A tryptophan sits on a helix of the target, an integrase from Pseudomonadota, amid a hydrophobic patch bordered by arginines and a lysine. The binder facing it is a nanobody. Every structure and binding effect described here is computed rather than measured.

Target sequence: MIRFGPHIRLTRRETERFKLITDLEPVGIRTLADLDAYIAQCKAHYWGVSRDTQFLHWLIDREYQKCRSAA

Starting nanobody: QVQLVESGGGLVQAGGSLRLSCAASGFTDDDYTMNWFRRAPGKEREFVAAIDWEYGGTFYTDSVQGRFTISRDHAKNTVSLQMNSLRPEDTAVYYCAALDLDDYRMIYYWGQGTRVTVSA

Modelled complex:
Amino acid sequence: MIRFGPHIRLTRRETERFKLITDLEPVGIRTLADLDAYIAQCKAHYWGVSRDTQFLHWLIDREYQKCRSAA
Amino acid sequence: QVQLVESGGGLVQAGGSLRLSCAASGFTDDDYTMNWFRRAPGKEREFVAAIDWEYGGTFYTDSVQGRFTISRDHAKNTVSLQMNSLRPEDTAVYYCAALDLDDYRMIYYWGQGTRVTVSA
Repeated sequence: MIRFGPHIRLTRRETERFKLITDLEPVGIRTLADLDAYIAQCKAHYWGVSRDTQFLHWLIDREYQKCRSAA
Repeated sequence: QVQLVESGGGLVQAGGSLRLSCAASGFTDDDYTMNWFRRAPGKEREFVAAIDWEYGGTFYTDSVQGRFTISRDHAKNTVSLQMNSLRPEDTAVYYCAALDLDDYRMIYYWGQGTRVTVSA
């Protein structure tokens, strides 16, 4: 992700990967708080304790870490 | 092309340990997860464990949590599954699998499997 002062932007690649994993496009992501809210929204949308749901949450967290590391 | 080759299967007594290995080749980057699945006789294949190849984060199914450890070796291009406190219900063919997240696709690549038998 791209950082400039207190603001961020997801790259096109990052946006498409989140959409691939979650089927929920990240829109209006301008701060780390916006990104955190999007992650929480995805996990709330796919709620539960099933193995498939928990693996999806793990993949979402993996993508979040990659975005933070790419900055 | 992606190739996965498992090894280390065998016969072991309940309470024993076994280490599986998976040699991986043909990946163009580090953007994938390595996984172990297993198929017990008469059952469908089930997830066992995963590791992020790049960052090393791990994920386990509940029935193996605390008993099995997945690890990676970047230098050898291998993934291992250390299986401790084995039970007869762990008897299965174990498959190495890679989930490729590159190119906007989620594609699994599969090995041929290695047989593990846990005797009572």

Numbering runs sequentially along each chain, not by an antibody scheme, and that tryptophan is target Trp58. Substitutions are always in the binder, whose three binding loops are CDR1, CDR2 and CDR3.

The variant with tryptophan in place of Arg105 and valine in place of Met106 is dropped, predicted to bind worse than the start. In CDR3, Met106 rests against target Leu20 and Ile21, while Arg105 only grazes that leucine. Valine may be too short here, but the variant has no reliable pose to check.

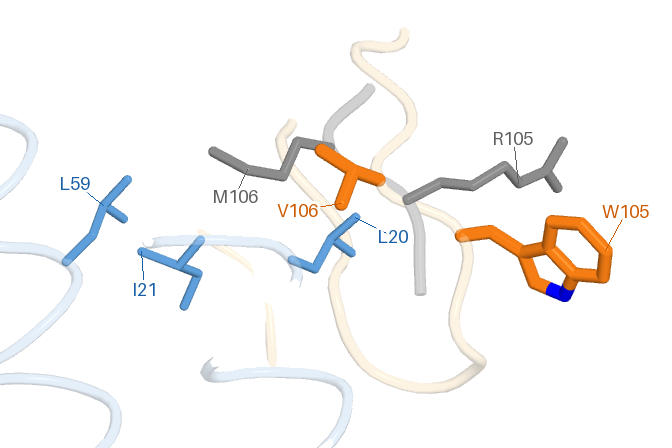
Valine in place of Met106 and tryptophan in place of Arg105, with old side chains gray, new ones orange, and target Leu20, Ile21 and Leu59 blue. These views use one predicted model apiece and draw its polar contacts as dashes; a bond that most other predictions lack is treated as absent in the text.

Against the running best, still the start, methionine in place of Thr33 with alanine in place of Thr58 likely loses on binding. Thr33 in CDR1 lies against target Trp58 and Arg62, and Thr58 in CDR2 makes a backbone hydrogen bond to that tryptophan. Methionine may crowd the spot, though the new contacts are uncertain.

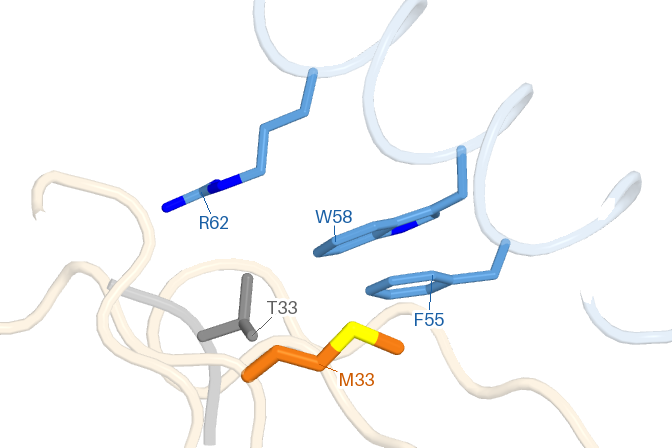
Methionine in place of Thr33, with target Phe55, Trp58 and Arg62.

Next come aspartate in place of Ala50 and glutamate in place of Phe59. Predicted call: reduced binding. Both original CDR2 residues touch target Trp58, and Phe59 also meets target Gln54 and Phe55. No dependable pose emerges, plausibly because burying carboxylates against aromatic rings strips away their water with little in return.

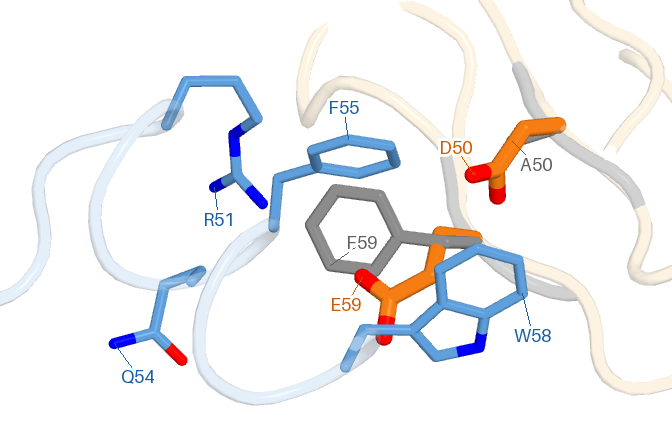
Glutamate in place of Phe59 and aspartate in place of Ala50, laid onto the earlier pose, with target Arg51, Gln54, Phe55 and Trp58.

The variant with serine in place of Gly57 is a keeper, predicted to bind better. Where glycine merely brushes target Trp58, this CDR2 serine hydrogen-bonds to it, which may explain the gain. Elsewhere, the salt bridge to target Arg13 passes from binder Asp102 to Asp103, and binder Met106 lets go of target Ile21.

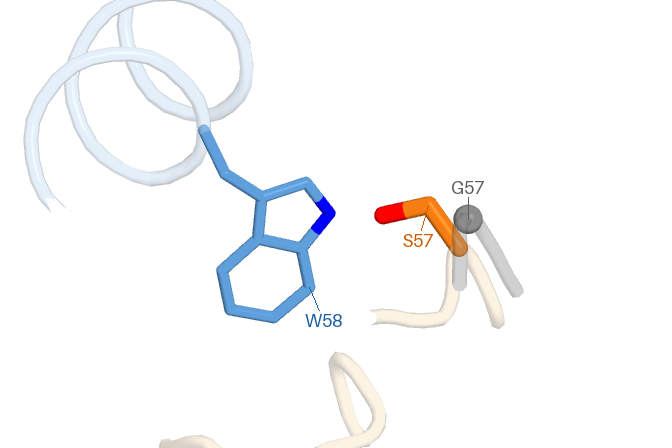
Serine in place of Gly57, with target Trp58.

Against this new running best, asparagine in place of Tyr32 with glycine in place of Asp52 likely loses heavily. Tyr32 in CDR1 scarcely reaches target Arg62, whereas Asp52 in CDR2 forms a salt bridge with it and lies against target Trp58. The missing aspartate is the likelier cause, though the variant cannot be placed with confidence.

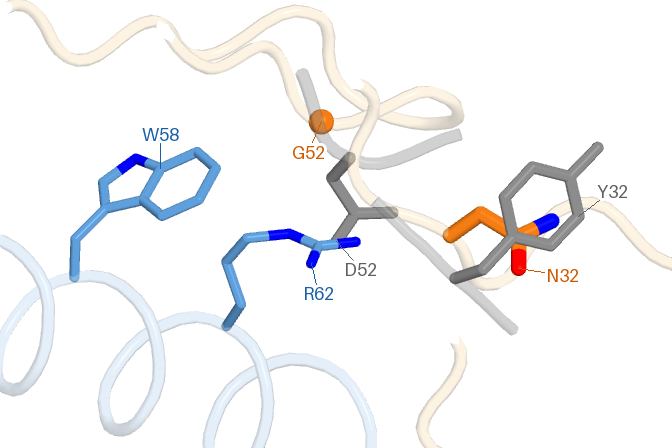
Glycine in place of Asp52 and asparagine in place of Tyr32, with target Trp58 and Arg62.

Now consider glutamine in place of Leu101 and phenylalanine in place of Arg105, both in CDR3. Predicted call: weaker binding. Leu101 contacts target Ile21 and makes a backbone hydrogen bond to target Arg17; Arg105 hardly participates. Polar glutamine may suit that greasy neighbor poorly, but the pose is unresolved and neither substitution is isolated.

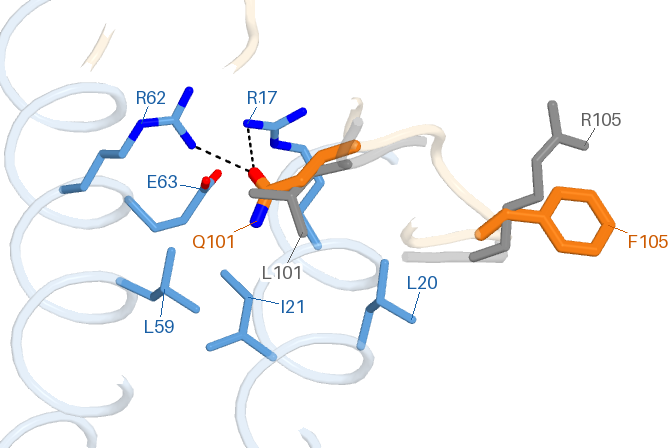
Glutamine in place of Leu101 and phenylalanine in place of Arg105, with target Arg17, Leu20, Ile21, Leu59, Arg62 and Glu63.

The variant with leucine in place of Asn35, tyrosine in place of Ser57, isoleucine in place of Phe59 and glutamine in place of Asp103 is dropped, predicted to bind far worse. Asn35 only skims target Phe55, but Ser57 bonds to target Trp58, Phe59 covers the aromatic patch, and Asp103 pairs with target Arg13. With all three loops altered and no trustworthy pose, blame cannot be divided.

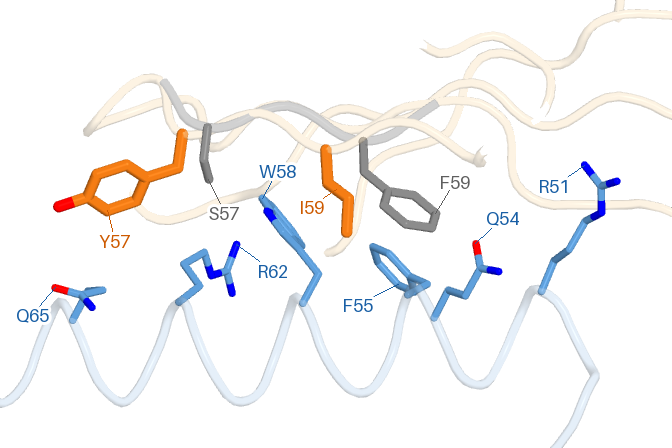
Isoleucine in place of Phe59 and tyrosine in place of Ser57, with target Arg51, Gln54, Phe55, Trp58, Arg62 and Gln65.

Against the running best, tyrosine in place of Asp52 likely loses by a wide margin. This step isolates the position, and again no pose is convincing. Tiny glycine and bulky tyrosine both lack the charge that pairs with target Arg62, which suggests that the salt bridge matters.

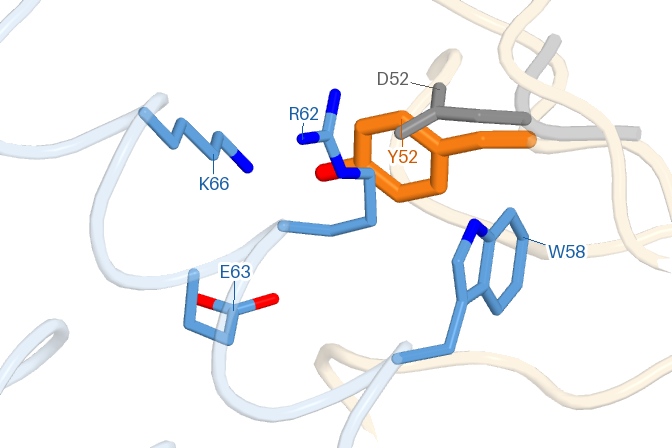
Tyrosine in place of Asp52, with target Trp58, Arg62, Glu63 and Lys66.

The next step puts valine in place of Tyr108. Predicted call: reduced binding. This CDR3 tyrosine has only a glancing contact with target Phe55, and the variant's placement is uncertain, so the contacts do not explain the loss.

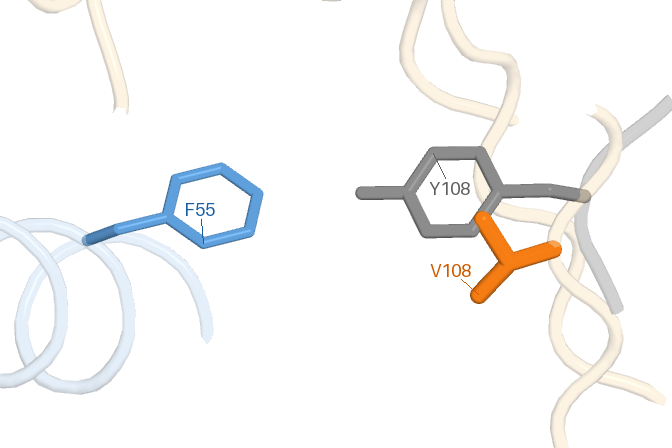
Valine in place of Tyr108, with target Phe55.

The variant with valine in place of Thr33 and isoleucine in place of Leu101 is a keeper, expected to bind better. Valine retains threonine's shape and its contacts with target Trp58 and Arg62, trading a hydroxyl for a methyl. Isoleucine keeps leucine's contacts and adds packing against target Arg17. Binder Met106 regains target Ile21, while binder Tyr55 slips from target Lys66 and binder Ser57 loses its hydrogen bond. Better nonpolar fit at either substituted position could outweigh those losses.

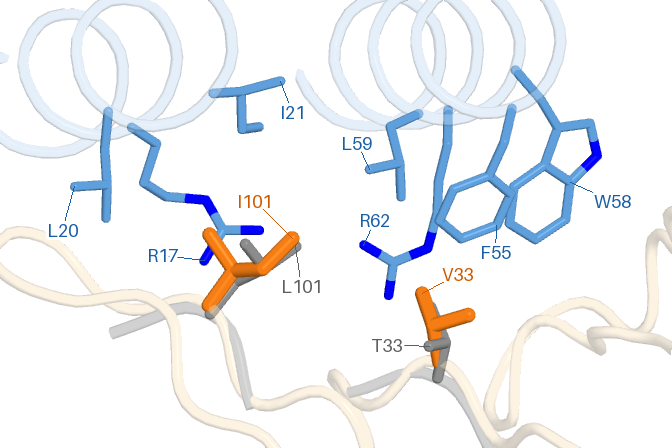
Isoleucine in place of Leu101 and valine in place of Thr33, with target Arg17, Leu20, Ile21, Phe55, Trp58, Leu59 and Arg62.

Against that running best, valine in place of Asp100 with isoleucine in place of Met106 likely wins, and both carry forward. Position 100 has no lasting target contact before or after, and Ile106 holds target Leu20 but not Ile21. Binder Leu99 picks up target Phe55 as framework Phe47 releases target Arg51, so the benefit may come indirectly, from CDR3 settling differently.

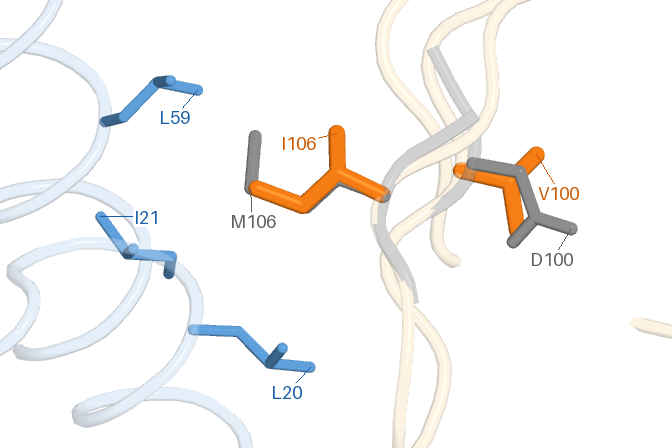
Isoleucine in place of Met106 and valine in place of Asp100, with target Leu20, Ile21 and Leu59.

Next comes leucine in place of Tyr55. Predicted call: about the same binding, so the running best stands. By now this CDR2 tyrosine only grazes target Lys66 and Ser69, and leucine meets target Gln65 and Lys66 just as lightly.

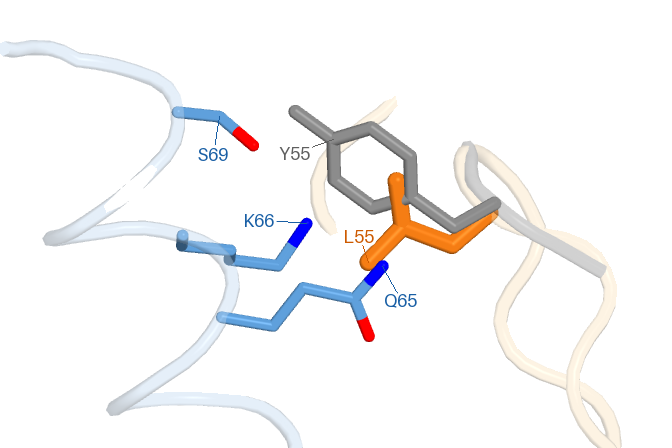
Leucine in place of Tyr55, with target Gln65, Lys66 and Ser69.

The variant with threonine in place of Ile107 shows no real predicted gain or loss, and is set aside. Neither residue steadily touches the target, which may be why this CDR3 position tolerates added polarity.

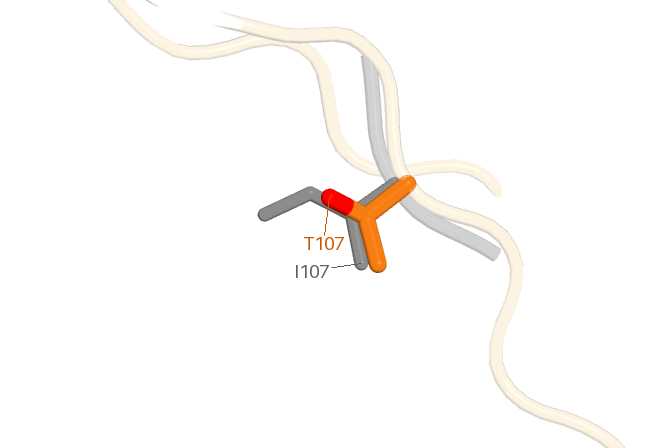
Threonine in place of Ile107, with no target residue close enough to draw.

Against the running best, leucine in place of both Ile101 and Ile106 likely loses. Leu101 keeps the existing contacts and even adds target Leu20, but Leu106 only brushes the leucine that Ile106 presses against. Binder Asp31 also loses its salt bridge to target Arg13. Since these side chains are isomers, shape rather than size seems responsible.

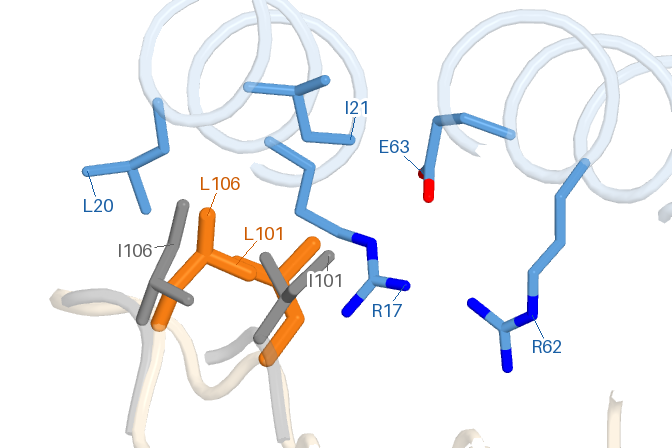
Leucine in place of Ile101 and Ile106, with target Arg17, Leu20, Ile21, Arg62 and Glu63.

Now consider isoleucine in place of Trp53, leucine in place of Tyr55, glycine in place of Tyr104 and threonine in place of Ile107. Predicted call: enhanced binding, and all four carry forward. Leu55 now rests against target Lys66, positions 53 and 107 still lack steady contacts, and position 104 still skims target Leu20. Binder Asp52 gains a salt bridge to target Lys66, and binder Asp102 takes target Arg13 back from Asp103. Leu55 and Thr107 are each neutral alone, pointing to the other two substitutions or to the combination.

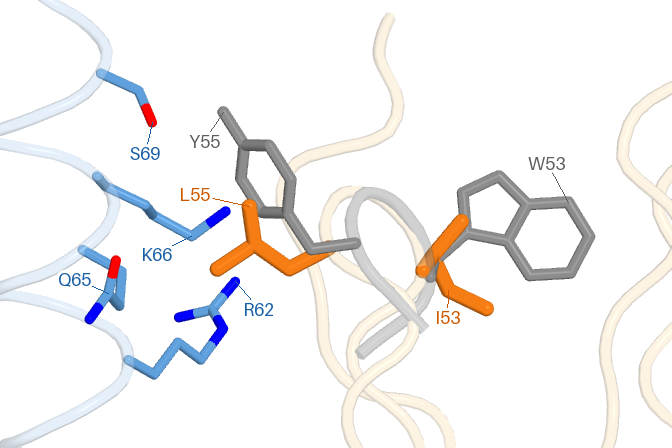
Leucine in place of Tyr55 and isoleucine in place of Trp53, with target Arg62, Gln65, Lys66 and Ser69.

The variant with aspartate in place of Thr58 brings no clear computed gain or loss, and is not kept. The hydrogen bond to target Trp58 survives, as one would expect of a bond made through the backbone.

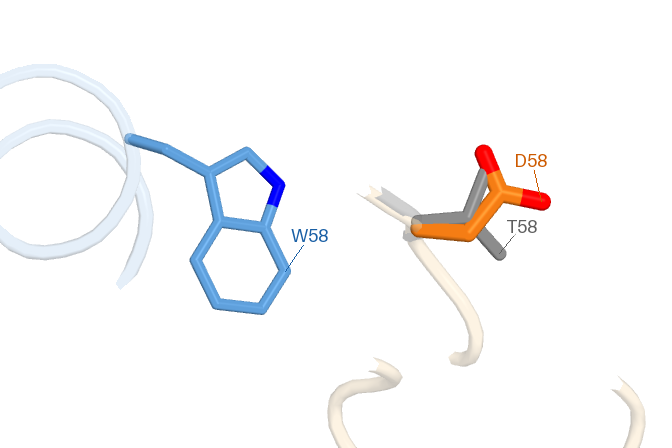
Aspartate in place of Thr58, with target Trp58.

Against the running best, valine in place of Leu99 likely loses badly. Leu99 in CDR3 nestles against target Phe55 and Leu59. Valine, one carbon shorter, holds no steady contact, and binder Ile106 loses target Leu20 as well. Hydrophobicity without reach appears insufficient here.

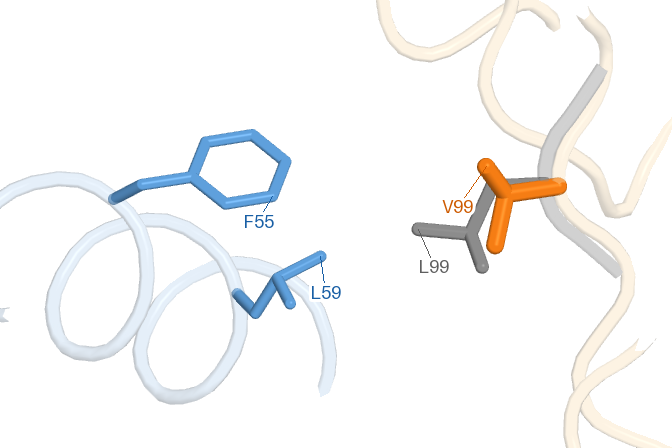
Valine in place of Leu99, with target Phe55 and Leu59.

The overall best carries Val33, Ile53, Leu55, Ser57, Val100, Ile101, Gly104, Ile106 and Thr107. It is predicted to bind far better than the start, with a confidently modelled interface.

Its sequence: QVQLVESGGGLVQAGGSLRLSCAASGFTDDDYVMNWFRRAPGKEREFVAAIDIELGSTFYTDSVQGRFTISRDHAKNTVSLQMNSLRPEDTAVYYCAALVIDDGRITYYWGQGTRVTVSA

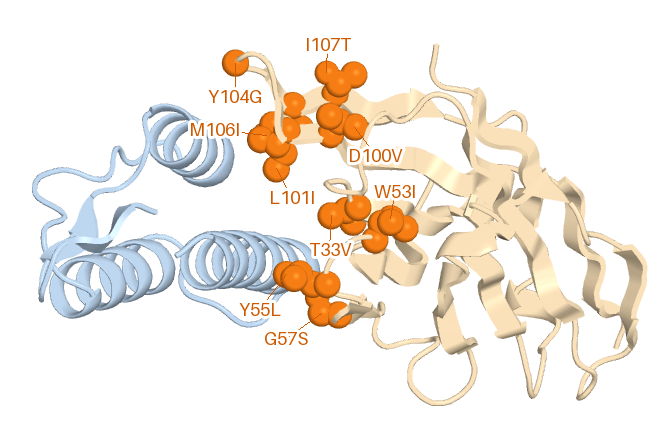
The whole final complex, with the target pale blue, the binder pale orange and side chains that differ from the start as orange spheres.

The predictions favor a binder that covers the hydrophobic patch closely. Around target Phe55, Trp58 and Leu59, that means the binder's aromatic Phe47 and Phe59, compact Val33 and Ala50, and the full reach of Leu99. Toward target Leu20 and Ile21, they favor isoleucine at binder positions 101 and 106, though neither is tested alone. Binder positions 58 and 101 add backbone hydrogen bonds.

For the positive border, they favor acidic side chains: binder Asp52 most clearly, paired with target Arg62 and Lys66, alongside the untested Asp31, Glu54 and Asp102. They argue most directly against removing the charge at binder position 52, shortening Leu99 or trimming Tyr108 to valine, and, on the evidence of paired substitutions, against bringing acids onto the aromatic patch at binder positions 50 and 59.